# Side-chain swaps in a minibinder against Trichoplax translocator protein

Target, translocator protein from Trichoplax: MIEWAKIAIAISIPQIGSYVSNHVAISIDNSWYRNLKKPHMFNTPSWIISPFQITTYSATGYASYLVLRGMDNFGDGAAIALTFYGASLALNFTWLPLCYQTKNLGLATVGALATWGCAIQCVRRFYPISITAGRLTIPYLAWLSYKAIFNIAVWWHNSKGEEIE

Starting binder: EEEEKKKKEKKKKTLKKIKEIVKEFIDLLKEVVKARRSGSPEDFRDVFEKFVEIMEKVRKVADDSEDPFLKFLAIIMAEAFPITFILLLL

The two are predicted to dock like this:
Amino acid sequence: MIEWAKIAIAISIPQIGSYVSNHVAISIDNSWYRNLKKPHMFNTPSWIISPFQITTYSATGYASYLVLRGMDNFGDGAAIALTFYGASLALNFTWLPLCYQTKNLGLATVGALATWGCAIQCVRRFYPISITAGRLTIPYLAWLSYKAIFNIAVWWHNSKGEEIE
Amino acid sequence: EEEEKKKKEKKKKTLKKIKEIVKEFIDLLKEVVKARRSGSPEDFRDVFEKFVEIMEKVRKVADDSEDPFLKFLAIIMAEAFPITFILLLL
Repeated sequence: MIEWAKIAIAISIPQIGSYVSNHVAISIDNSWYRNLKKPHMFNTPSWIISPFQITTYSATGYASYLVLRGMDNFGDGAAIALTFYGASLALNFTWLPLCYQTKNLGLATVGALATWGCAIQCVRRFYPISITAGRLTIPYLAWLSYKAIFNIAVWWHNSKGEEIE
Repeated sequence: EEEEKKKKEKKKKTLKKIKEIVKEFIDLLKEVVKARRSGSPEDFRDVFEKFVEIMEKVRKVADDSEDPFLKFLAIIMAEAFPITFILLLL
């Protein structure tokens, strides 16, 4: 049966995307970003974040497989749901390289909010197709909410100096 | 002022083309559903060829667009469309 292969591929897509995004971001000079003021409450160790990300992307990848299985029954609804999923992943993977490359917190914030919005639509559209798929994408939405709040906080802390001038 | 008007018209024309590309991709997804049901190698070939055509259109928008927002949209499409397309072929 090729079902396990489909599951493996679906789980691998967000994992590979996350890895490639990080690799590209590391290759870009990030000294500007490291010097930004960051709220202390977002100083979570990477040994906690990395397992959470891996688990979250695995759950979300499996959820996309469940939505894919529903495509024959839900037709265009499933295709649209997967489009929002793909859009949210593309935005999520572009966020960090975009921030480092442009040195533009405003654009990065807009991108983070767009990612979050697409993820909301993704969750909204996964639930009618598979309740399990909807539930499995909640940690992904939570993770993107955390990243959006973090980005807004960084933007807020670093914009005040410019406004006072 | 006349040059600002030309830029606005070009931006509006590019945005309309982006909307058409998105609609074309969504229509392609319907063709993927049909190809999955038929199982025909020719249907999968037609779908793949149309996908390549759509990606070339996205690439051209990314290359030709001078507006940073529209260029960003084209880059996002260049990433999102392949992700979605691969998933639907599973």

All structures here were computed, and each binding change reflects how a model rated the variant's interface, not a measurement.

## R36N

R36, in the binder's first helix, lay against target M71. Asparagine there scored below the starting binder, which remained the working design. The model could not place the variant reliably; the shorter side chain may have lacked the reach to cover M71.

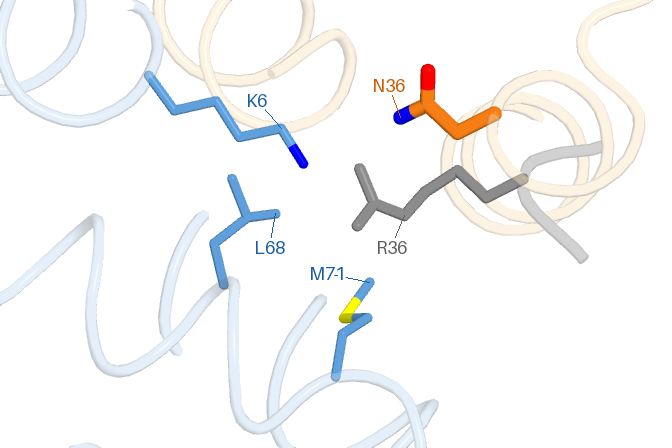
R36N near target K6, L68 and M71, with the old side chain gray, the new one orange and target residues blue. Here and below, any dashes link polar atoms that lie close in one sampled model; some don't hold up in repeat predictions, and the text doesn't count them.

## L29R and A80F

Binder L29, in the first helix, only grazed target A79 and T83, while A80, in the third, touched target A87. The pair scored higher and became the working design.

R29 lay along target A79 and I80 and hydrogen-bonded to T83, and F80 spread across target T83, G86 and A87. Glycine and alanine leave room on a helix face, which the ring probably filled. Some contacts went, including binder R37's hydrogen bond to the target D72 backbone. Neither swap was tested alone, so the credit cannot be divided.

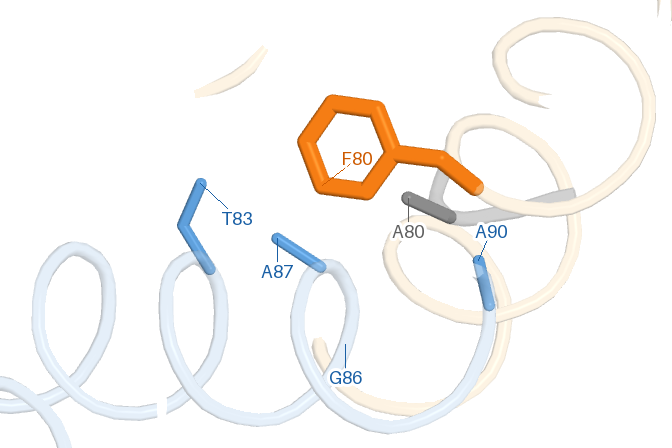
A80F with target T83, G86, A87 and A90.

## R36V

Binder R36 still rested on target M71. Valine was predicted to be very harmful, and no reliable pose emerged. Though hydrophobic, valine is short and a poor helix former, and either property could have mattered.

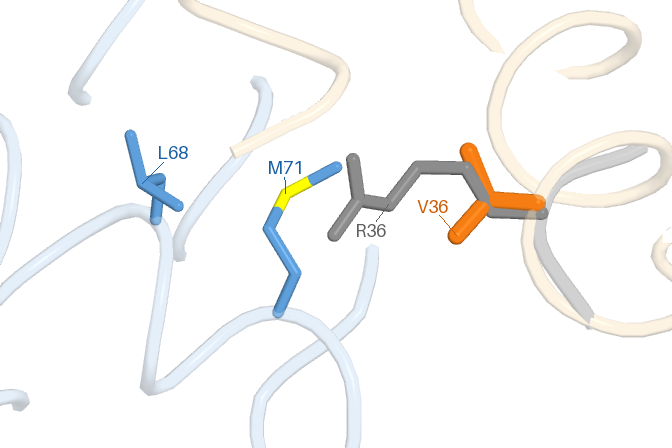
R36V overlaid on the earlier pose, beside target L68 and M71.

## I76T

I76, in the binder's third helix, contacted target L91, T94 and W95. Threonine scored above the working design and was kept. T76 sat against target A90 and L91, and binder F72 picked up target T94. A smaller branched side chain may have let the helices settle together more comfortably.

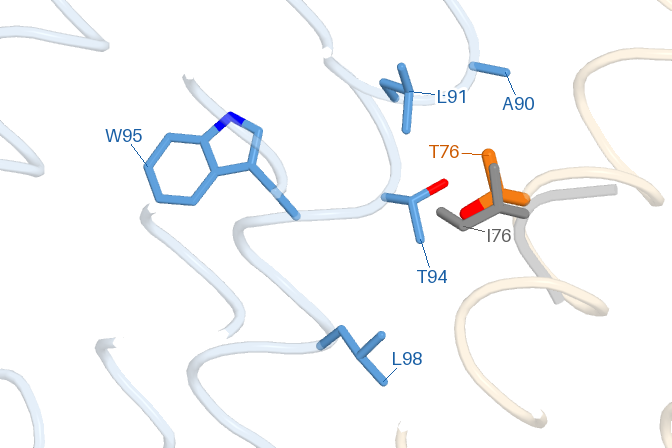
I76T among target A90, L91, T94, W95 and L98.

## R29Y

Binder R29 covered target A79 and I80 and hydrogen-bonded to T83. With tyrosine the design scored far lower and had no dependable pose. A rigid ring probably could not reproduce arginine's combination of a flexible stem and a hydrogen-bonding tip.

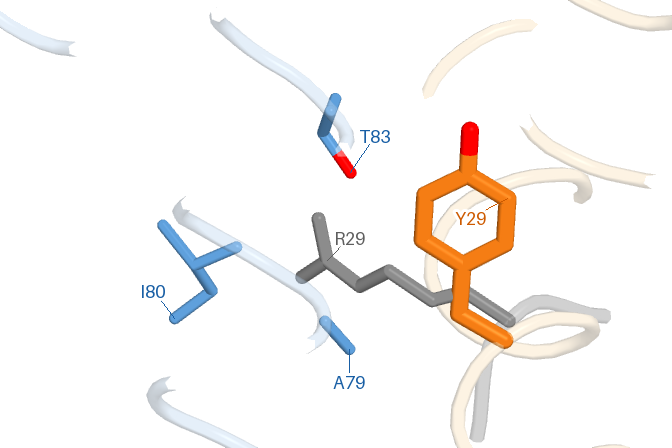
R29Y beside target A79, I80 and T83.

## F72Y

F72, in the binder's third helix, touched target T94, L98 and L107. Adding a hydroxyl was predicted to be very harmful in this background, and the swap was dropped. The model gave no trustworthy placement, leaving no contacts to explain the loss.

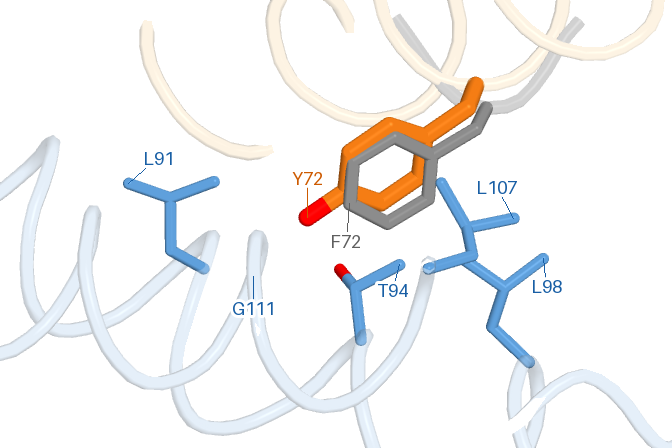
F72Y with target L91, T94, L98, L107 and G111.

## E79V

Binder E79, in the third helix, leaned on target A90 and hydrogen-bonded to T94. Valine was predicted to be helpful and joined the working design.

V79 contacted target A90 and T94, and binder T76 now supplied the hydrogen bond to T94. The likely benefit was removing a charge from a largely nonpolar surface while a neutral neighbor satisfied the target's hydroxyl.

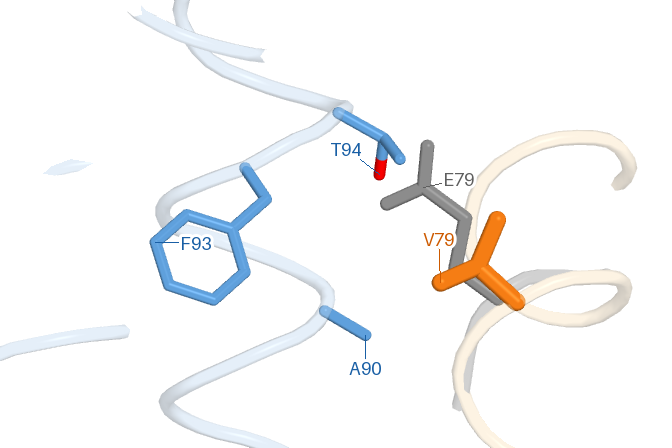
E79V near target A90, F93 and T94.

## V79T, I86V and L87A

In the binder's third helix, V79 touched target A90 and T94, I86 brushed I9 and I13, and L87 sat against I13 and Y85. The combination scored far below the working design, with no settled pose. Each swap reduced hydrophobic surface, a plausible cause, but none was isolated.

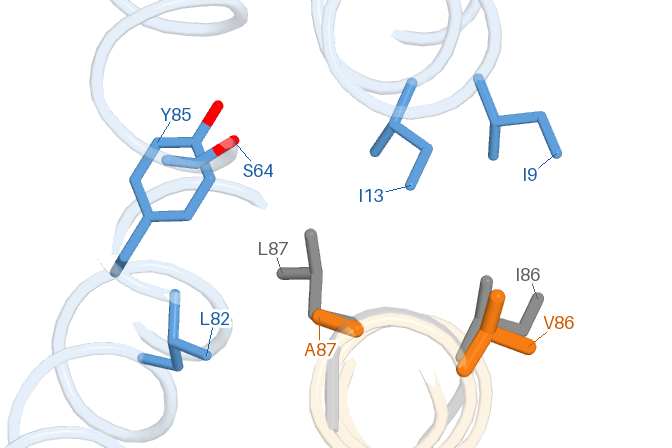
L87A and I86V overlaid on the earlier pose, with target I9, I13, S64, L82 and Y85.

## L73A

Binder L73, also in the third helix, touched target W95. Alanine was predicted to be harmless but no better, so leucine stayed. A73 made no consistent target contact, suggesting that leucine's contact with W95 contributed little.

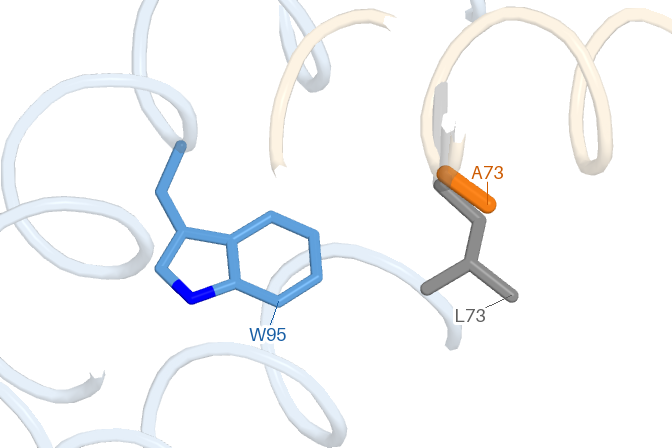
L73A beside target W95.

## P41E, F72Y and V79E

P41, in the binder's second helix, had no regular target contact. F72 now lay against target W95, L98, C99 and T102, and V79 against A90 and T94. Together the swaps were predicted to be very harmful, and the pose became uncertain. Restoring E79 undid an earlier gain and may have contributed, though the other swaps cloud that reading.

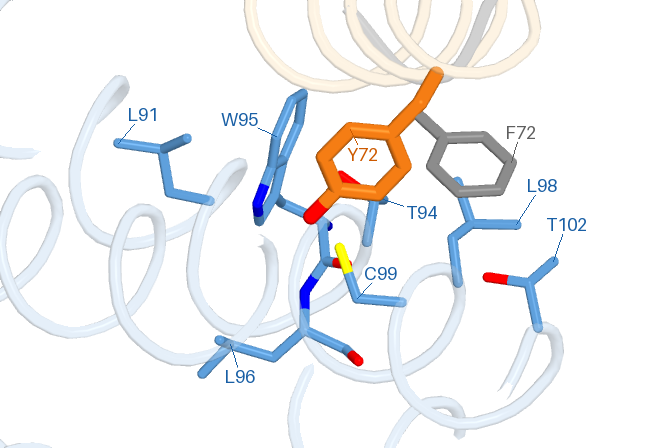
F72Y overlaid on the earlier pose, among target L91, T94, W95, L96, L98, C99 and T102.

## F72Y with V79 in place

This design changed only binder F72, the ring touching target W95, L98, C99 and T102. It scored about level with the working design and was not kept.

Y72 contacted target T94 and L98 and hydrogen-bonded to T94, perhaps offsetting the contacts it gave up. The same swap had scored far lower with E79 present, so its effect apparently depended on its surroundings.

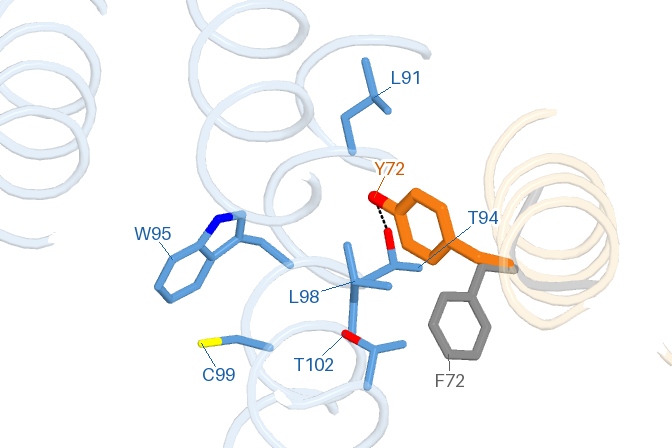
F72Y with target L91, T94, W95, L98, C99 and T102.

## L88E

L88, late in the binder's third helix, nestled against target M71, A79 and L82. Glutamate scored far lower, and the model could not dock the variant with confidence. Burying a carboxylate among nonpolar side chains was the likely cost.

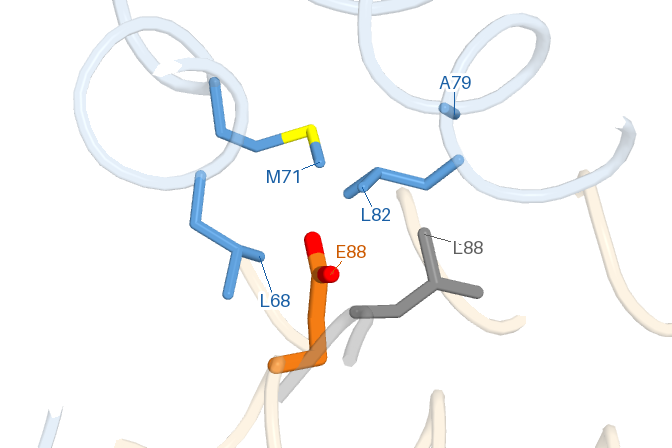
L88E among target L68, M71, A79 and L82.

## L90Y

The binder's terminal L90 touched target I9 and L68, and its backbone hydrogen-bonded to K6. Tyrosine was predicted to be very harmful.

Y90 contacted target K6, I9, A10 and L68, but the hydrogen bond disappeared and binder L88 lost target M71. The larger ring probably displaced the end of the chain: touching more residues did not mean a better fit.

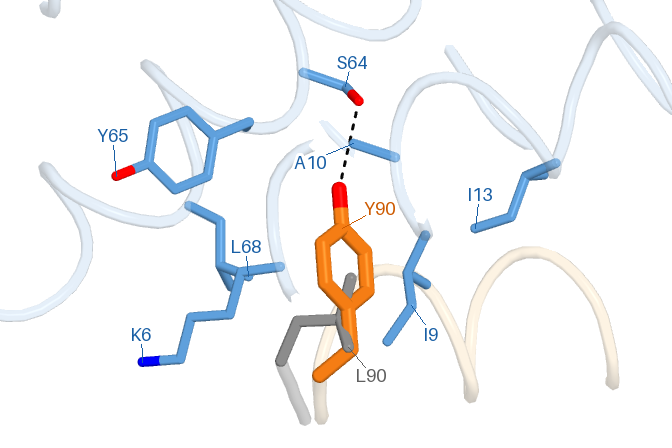
L90Y with target K6, I9, A10, I13, S64, Y65 and L68.

## R36H

Here histidine replaced binder R36, the side chain resting on target M71. It scored below the working design. H36 still touched M71, but binder L88 no longer did. Like asparagine and valine, histidine lacks arginine's length and dependable positive charge, which may matter next to target D72.

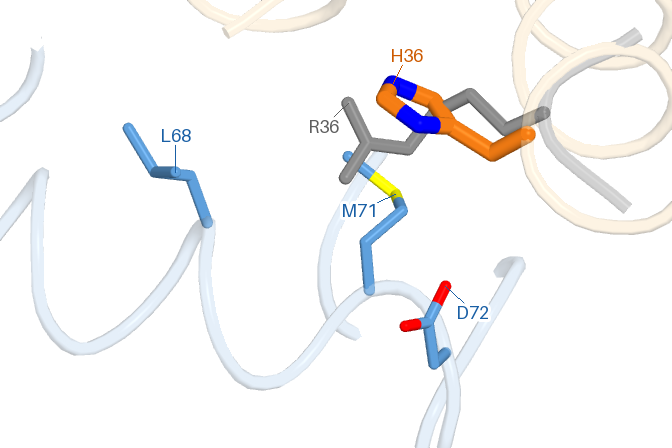
R36H near target L68, M71 and D72.

## A62Y, F72Y and L89M

Binder A62, in the second helix, and L89, in the third, had no persistent target contacts, while F72 touched target W95, L98, C99 and T102. The trio scored above the working design and replaced it.

Y72 rested on target L98 and T102, and Y62 and M89 still made no steady contact. Elsewhere, binder F80 gained target A90 and binder L87 gained target L82. Since F72Y alone had been neutral, the other swaps probably contributed, alone or with it, but the contacts do not show how.

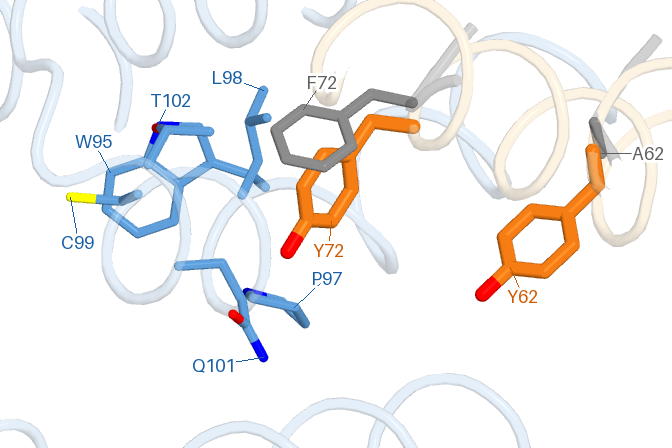
F72Y and A62Y with target W95, P97, L98, C99, Q101 and T102.

## R29Y, I83V and L90D

Binder R29 engaged target A79, I80 and T83, binder I83 touched target I13, and binder L90 met target K6, I9 and L68. This design scored far lower and lacked a credible pose. R29Y had been very harmful alone and might explain it, although aspartate would also be a poor chemical match for I9 and L68.

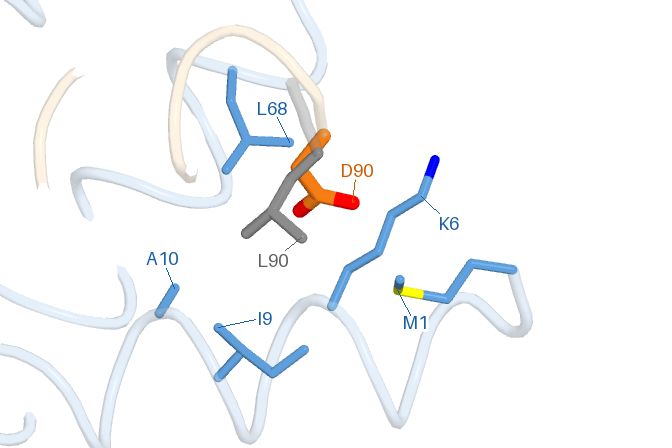
L90D overlaid on the earlier pose, with target M1, K6, I9, A10 and L68.

## I26S, R36D and Y72I

Binder I26, in the first helix, skimmed target T83. R36 lay on target M71 and now formed a salt bridge with D72, and Y72 touched target L98 and T102. The set was predicted to be harmful and was not kept.

S26 and D36 had no lasting target contacts, while I72 touched target W95 and L98. Binder R29 traded its hydrogen bond to target T83 for a salt bridge with D76. Putting an acid near target D72 was a plausible liability, though it was not tested separately.

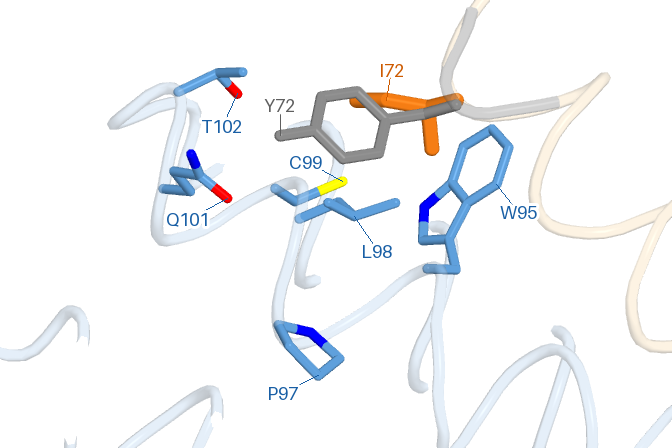
Y72I with target W95, P97, L98, C99, Q101 and T102.

## What this target wants from a binder

The best design carried L29R, A62Y, F72Y, I76T, E79V, A80F and L89M. It scored far above the start, with a confidently predicted interface.

Final binder: EEEEKKKKEKKKKTLKKIKEIVKEFIDLRKEVVKARRSGSPEDFRDVFEKFVEIMEKVRKVYDDSEDPFLKYLAITMAVFFPITFILLML

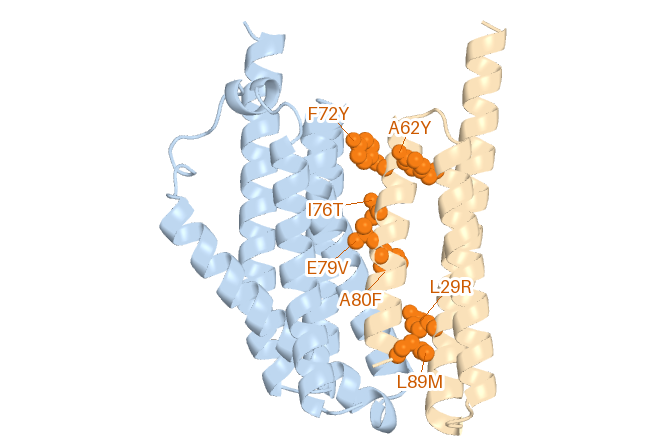
The final complex, with the target pale blue, the binder pale orange and side chains changed from the start as orange spheres.

The predictions favor a mostly hydrophobic third helix laid along the target. That means a small polar T76 hydrogen-bonding to target T94, a nonpolar V79 over target A90, and F80 across target G86 and A87, although F80 was only tested alongside R29. Toward the tail, they favor leucines: L87 against target I13, L82 and Y85, L88 against M71, A79 and L82, and L90 against I9 and L68, its backbone bonded to K6.

From the first helix, they favor long, flexible arginines, with R29 reaching target T83 and R36 covering M71 while pairing with D72. Binder position 72 accommodated either phenylalanine or, depending on background, tyrosine near target L98, and position 73 needed no bulk.

The predictions argue against shorter replacements for R36, tyrosine at binder positions 29 or 90, and glutamate at 79 or 88, where the target offers a mostly nonpolar surface.